Swapping residues in a minibinder against a Flavobacterium Mrr domain protein

The target is a restriction endonuclease type IV Mrr domain-containing protein from Flavobacterium.

Target sequence: MNEQKFEKAGDNERQKMTQLFNKFGVTQFQFTESKSYDRIEGYYTGTTGNEYVFEVKCRKVGSTDFNETIIDKSKVDAVIDESKKSNHKPILFFFFNDEKCMYQKINEDDYFLVLKHNAPLTTMGINKMVEKEMIHFFINPNQIIELN

Starting binder: MKELFKTLKKLAKTIKKIIKELNKEIDKVQDDPEKQEKLQFLASLVMFLQQVLGMIKDFLAENFDKMGSDDDDEDVDEYVMDPLEILDRLAKRQ

Backbone model:
Amino acid sequence: MNEQKFEKAGDNERQKMTQLFNKFGVTQFQFTESKSYDRIEGYYTGTTGNEYVFEVKCRKVGSTDFNETIIDKSKVDAVIDESKKSNHKPILFFFFNDEKCMYQKINEDDYFLVLKHNAPLTTMGINKMVEKEMIHFFINPNQIIELN
Amino acid sequence: MKELFKTLKKLAKTIKKIIKELNKEIDKVQDDPEKQEKLQFLASLVMFLQQVLGMIKDFLAENFDKMGSDDDDEDVDEYVMDPLEILDRLAKRQ
């Protein structure tokens, strides 16, 4: 039961990424194994040959409902760690409920706002609320992609 | 116009250093319930500086090709190139 719910959530993110890749002609991409919630989402090669490792978040709000979006710092750290091991560039994708996506490149010298939040221990585990560090990103209109 | 681009890149690096220091101050006050007003001010300042940094990066990206590049390798592509080129340029192919 909880496995199917976990897999369905991951499928939504992969469906959105596949939609984005298809729209922009990205043909070289790979998703990681689906049973880990602490790993990066996947890899892709851009048309200029740059190689990326990425993580994805689907949001239940629109891209203009707030001026910022958030992601678990541990997921960003995992993307950065993988980027160093594989010599890939780290990037994040946020899919909003208004058919828009924000990309966020993470450069080596970037420092983002980190705040503590109370959040579930895992996305699927709602038994406990724990304090988690969340990275806050400004929603930059120039980083917004229309999906439709 | 080379001096303008060089100055904007230096400004971006300075803003990144300021954000780094502000995050250290946030760490000092984040767990103190009596300093939550200071925390909000510091967080708002970081978000403002992130917005300014984004504007600088966007300006450099828009004008990189127009200025030509005396391509200093230390003017790293990290500010300018990859997300805008890959996704936006593919959309323009049609």

All structures and binding changes here are computed predictions, not measurements.

1. The binder's K16 lies against the target's D109 and forms a salt bridge with D110, while binder L84 has no steady contact. What do K16H and L84Y do together? They are predicted to destabilize the complex greatly, leaving no reliable pose. Mostly uncharged histidine would likely weaken the salt bridge, but either swap could be responsible.

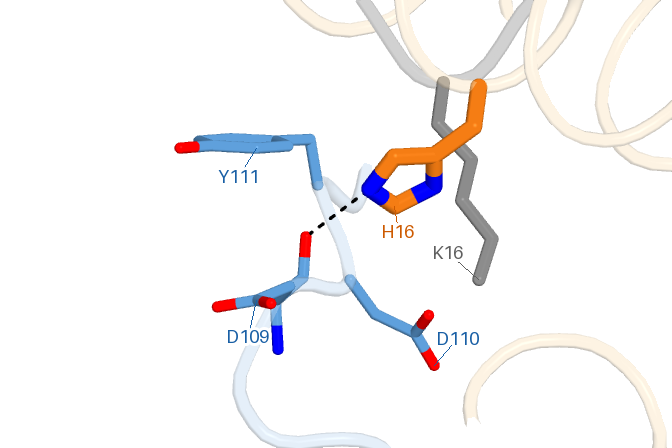
K16H near the target's D109, D110 and Y111, with the old side chain gray, the new one orange and target residues blue. These views use one predicted model apiece and draw its polar contacts as dashes; some don't hold up in repeat predictions, and the text doesn't count them.

2. What follows from V46P, where the binder's second helix meets target L113, with E85Q at a position lacking steady contact? The variant ranks far worse than the start and has no dependable placement. Proline probably disrupts the helix, though its effect is not isolated.

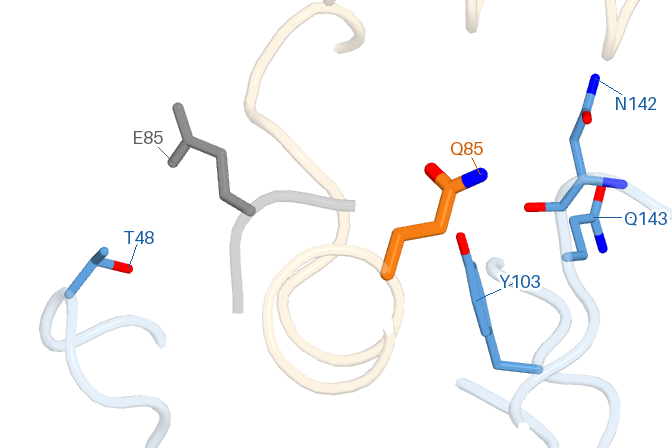
E85Q, overlaid on the earlier pose, near target T48, Y103, N142 and Q143.

3. Binder Q30 rests on target L115 and K116 and hydrogen-bonds to the K116 backbone. How does Q30F fare alongside E85L, at that same uncontacted position? Predicted binding is sharply reduced, and the pose becomes uncertain. Phenylalanine's side chain cannot make the hydrogen bond, although losing binder E85 may also matter.

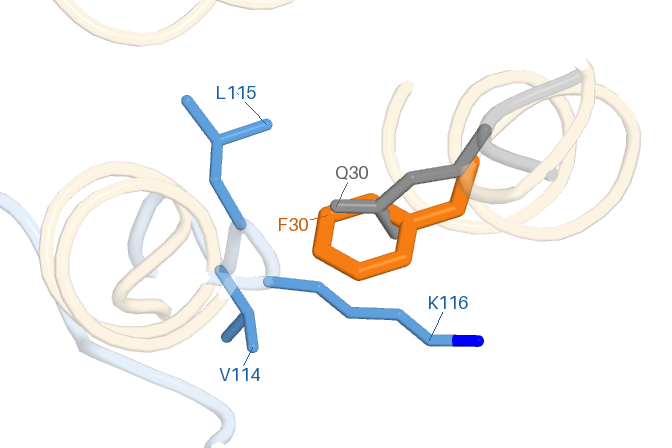
Q30F, overlaid on the earlier pose, beside target V114, L115 and K116.

4. Binder M47 packs against target E68, L113 and F138, whereas P83 touches nothing consistently. What about M47S with P83R? The pair is expected to hurt badly, and no trustworthy pose emerges. Serine is probably too small and polar to replace methionine's packing, but the arginine may contribute.

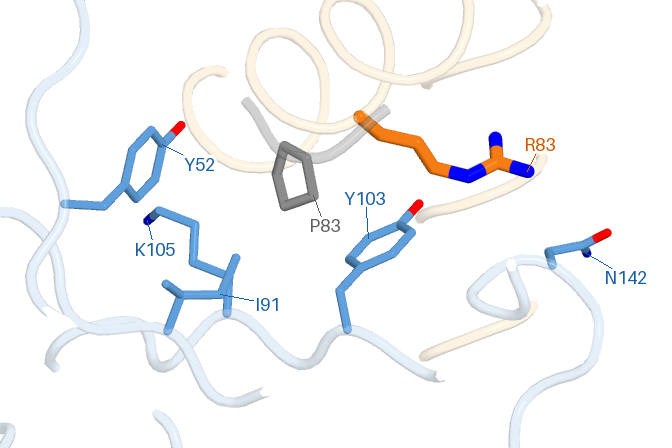
P83R near target Y52, I91, Y103, K105 and N142.

5. In the binder's second helix, L39 grazes target L115 and V46 contacts L113. What happens with L39I and V46Y? The variant ranks worse. I39 still only grazes, while Y46 packs on target F112 and L113 and hydrogen-bonds to the L113 and H136 backbones. Binder A43 and M47 lose L113, however, suggesting that the ring displaces its neighbors.

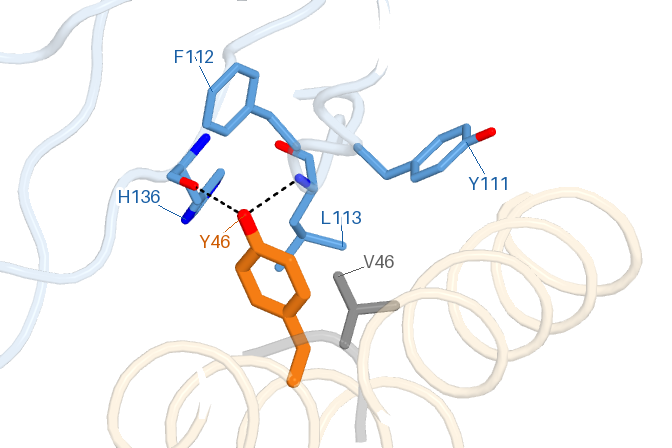
V46Y among target Y111, F112, L113 and H136.

6. Binder G54 scarcely reaches target N140, and L84, in the fourth helix, has no steady partner. How do G54A and L84F compare with the start? They are predicted to stabilize the complex, giving the best design so far. A54 meets target F138, and F84 settles among target L20, F21, F24, V26, Y44, F93 and I145. Burying a ring in this hydrophobic pocket plausibly helps, as may alanine's preference for helices.

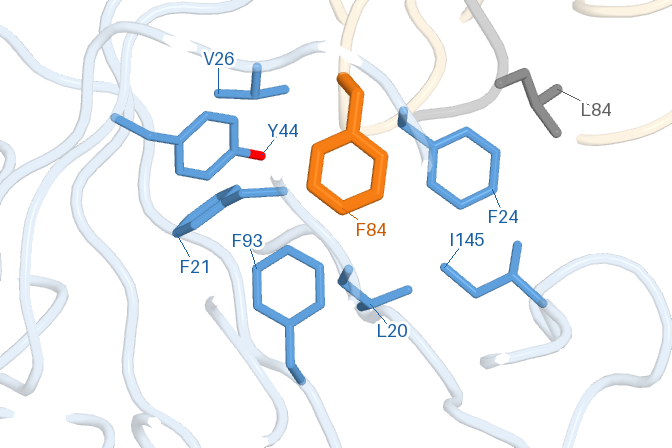
L84F, with the old binder overlaid on the new pose, amid target residues including F24, Y44, F93 and I145.

7. Binder P83 now packs on target I91 and Y103, its backbone hydrogen-bonding to Y44, while L87 brushes target T47. What do P83M and L87Q bring? Predicted binding is improved, and both swaps are kept. M83 packs on target T47 and bonds to it through its backbone, while Q87 skims F24. Binder D82 gains hydrogen bonds to target T48 and Y52, so removing proline may let this stretch settle differently.

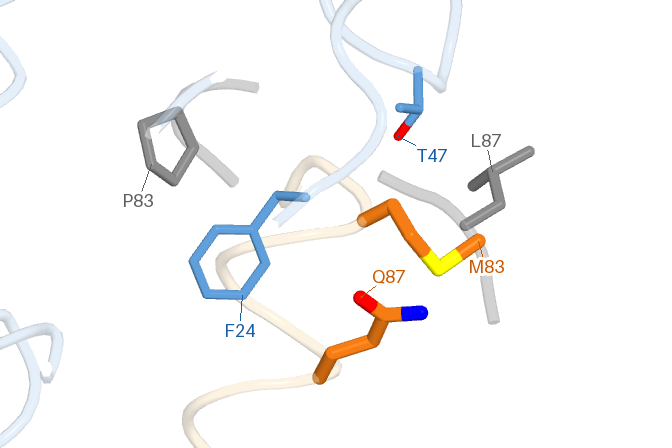
P83M and L87Q, with the old binder overlaid on the new pose, near target F24 and T47.

8. Binder N23, in the first helix, hydrogen-bonds to the target's F112 backbone, and F84 contacts target F24, Y44 and I145. Where do N23S and F84Y lead? They rank worse than the best design so far. S23 only brushes target Y111 and F112, and Y84 has no steady contact. Serine may be too short, and tyrosine's hydroxyl may suit the greasy pocket poorly.

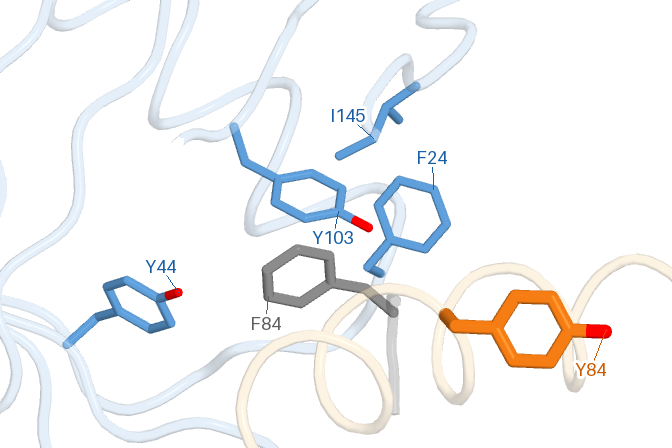
F84Y beside target F24, Y44, Y103 and I145.

9. Binder K20 leans on target Y111, and D77, in the third helix, on target K89. Do K20R and D77S matter? Predicted binding is essentially unchanged, and neither is kept. R20 retains the Y111 contact, while S77 hardly reaches K89, suggesting that this second contact contributes little.

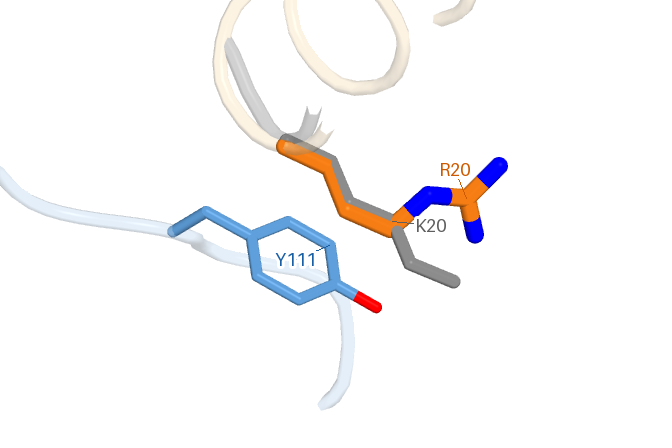
K20R next to target Y111.

10. The binder's loop residue D82 packs on target G46, T48 and Y52 and hydrogen-bonds to the latter two. What comes of D82G plus K20V, at the Y111 contact? The variant ranks far worse, and the pose shifts. V20 still meets Y111, but G82 merely grazes target K105. Losing the aspartate's hydrogen bonds is the likelier cause.

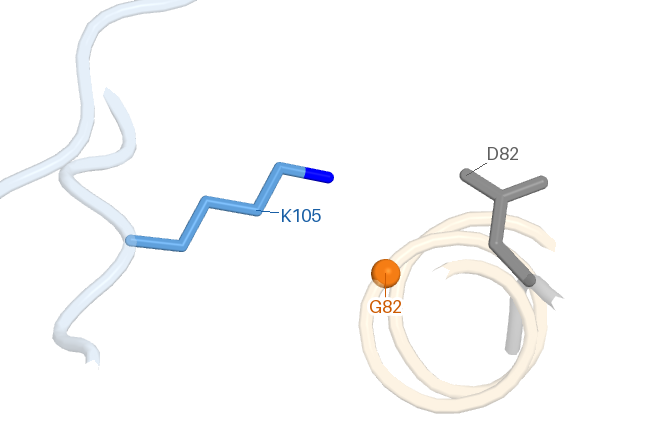
D82G, with the old binder overlaid on the new pose, near target K105.

11. With binder N23 bonded to the target's F112 backbone and M83 resting on target T47, what do N23Q and M83G do? They are expected to help, and this becomes the best design so far. Q23 packs on target V114 and hydrogen-bonds to its backbone, while G83 barely meets T47 and T48. Glutamine's reach may suit this strand, though glycine's flexibility could also contribute.

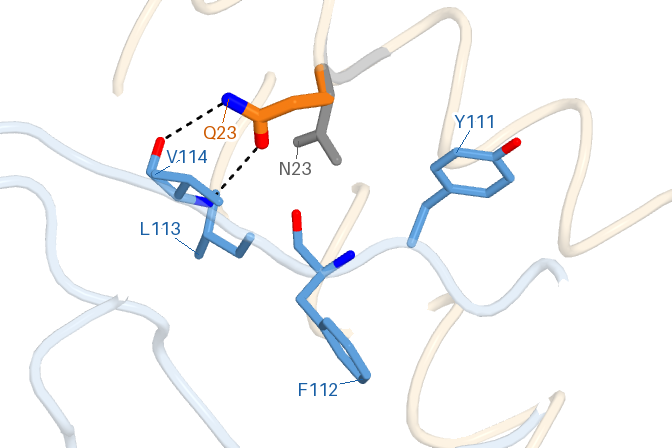
N23Q along target Y111, F112, L113 and V114.

12. Binder V46 sits on target L113, and D88 lightly touches target F24, N142, I144 and I145. How do V46A and D88N rank? About level with the best design so far, which stays. A46 still reaches L113, so a small side chain seems sufficient. N88 packs on I145 and hydrogen-bonds to the I144 backbone, without evident benefit.

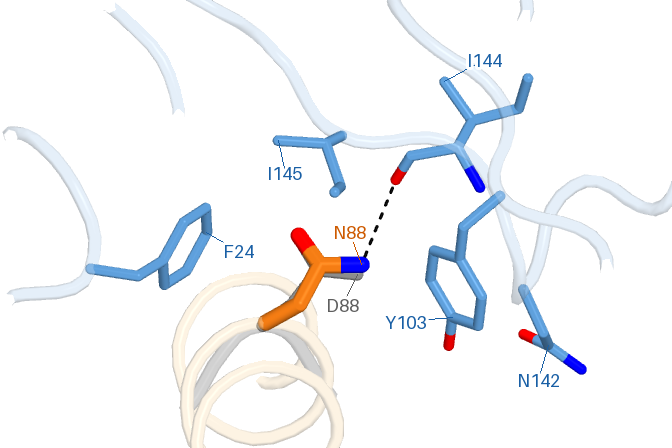
D88N near target F24, Y103, N142, I144 and I145.

13. Binder D77 now forms a salt bridge with target K89, and F84 nestles among target F24, Y44, F93, Y103 and I145. What is the effect of D77E with F84N? The pair is predicted to destabilize the complex. E77 has no steady partner, and N84 just skims target F24 and T47. A small polar amide probably cannot fill the pocket.

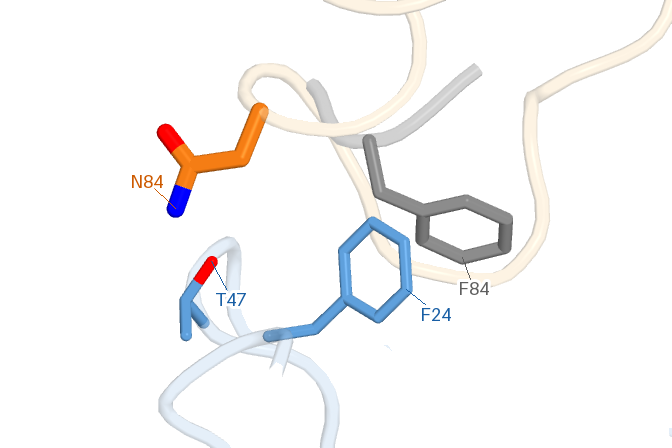
F84N, with the old binder overlaid on the new pose, near target F24 and T47.

14. What if D77E, at the salt bridge to target K89, is paired with D88N, at the light contact around target I144? Predicted binding hardly moves, and neither swap is adopted. E77 keeps the bridge, while N88 bonds to the I144 backbone and packs on target F24 and I145. Glutamate thus seems tolerated, pointing to F84N as the previous variant's problem.

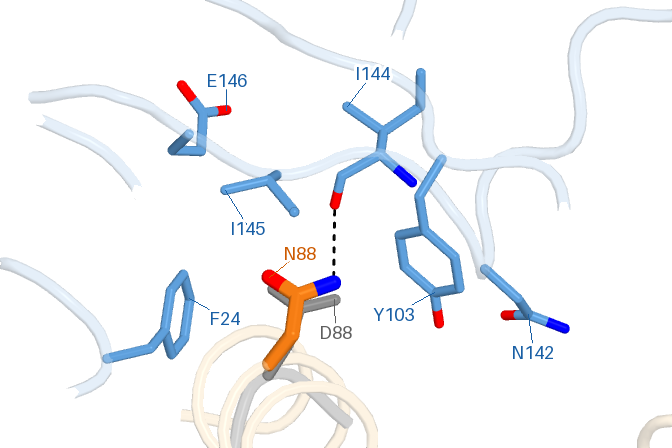
D88N with target residues including F24, I144, I145 and E146.

15. The binder's loop residue V80 hydrogen-bonds through its backbone to target K105. How does V80S fare with D88N, again at the light contact near target I144? The ranking is about the same, so both are left behind. S80 preserves the bond, which needs no particular side chain, and N88 again engages target I144 and I145.

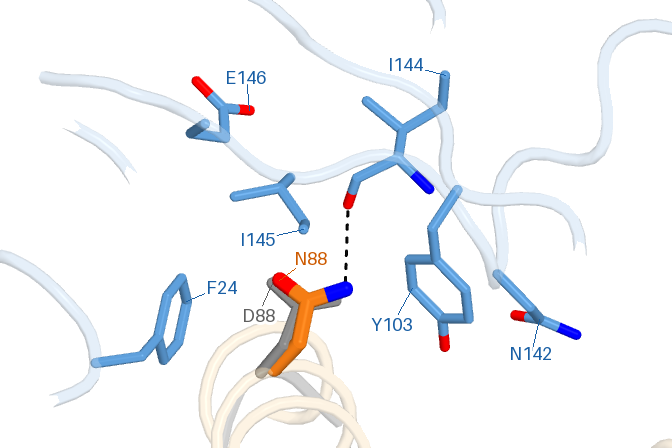
D88N beside target residues including Y103, N142, I144 and I145.

16. Binder M47 packs on target L113 and F138, while K57 hydrogen-bonds to target N107 and forms a salt bridge with D110. What results from M47W and K57D? Predicted binding is greatly reduced. W47 contacts target N67, E68, F137 and F138 but leaves L113, and D57 loses both partners. Placing a negative charge near D110 probably hurts, and tryptophan may be too bulky.

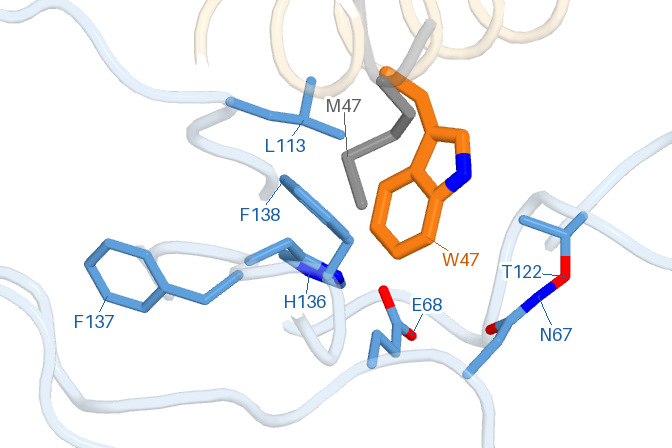
M47W among target residues including N67, E68, L113, F137 and F138.

The overall best is variant 11, which ranks far better than the start and has a confidently predicted interface. Its net swaps are N23Q, G54A, P83G, L84F and L87Q.

Final binder: MKELFKTLKKLAKTIKKIIKELQKEIDKVQDDPEKQEKLQFLASLVMFLQQVLAMIKDFLAENFDKMGSDDDDEDVDEYVMDGFEIQDRLAKRQ

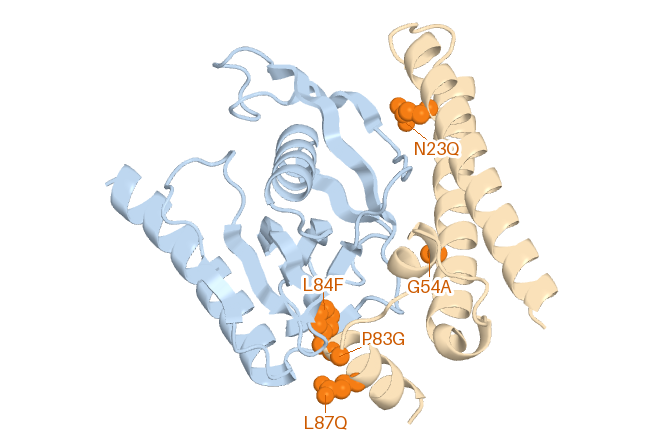
The final complex, with the target pale blue, the binder pale orange and side chains that differ from the start as orange spheres.

The predictions favor phenylalanine at binder position 84, filling the pocket around target F24, Y44, F93 and I145. At target L113 and F138, they favor modest nonpolar side chains: valine or alanine at binder 46, methionine at 47 and alanine at 54. Binder glutamines 23 and 30 supply hydrogen bonds to the target's V114 and K116 backbones, lysines 16 and 57 complement target D110, and aspartate 82 holds the loop against target Y52.

The predictions argue against tyrosine or asparagine at binder 84, proline or tyrosine at 46, serine or tryptophan at 47, glycine at 82 and an acid at 57. The swaps tried at 77, 80 and 88 appear to matter little. Because every variant paired its swaps, these single-position preferences remain inferences.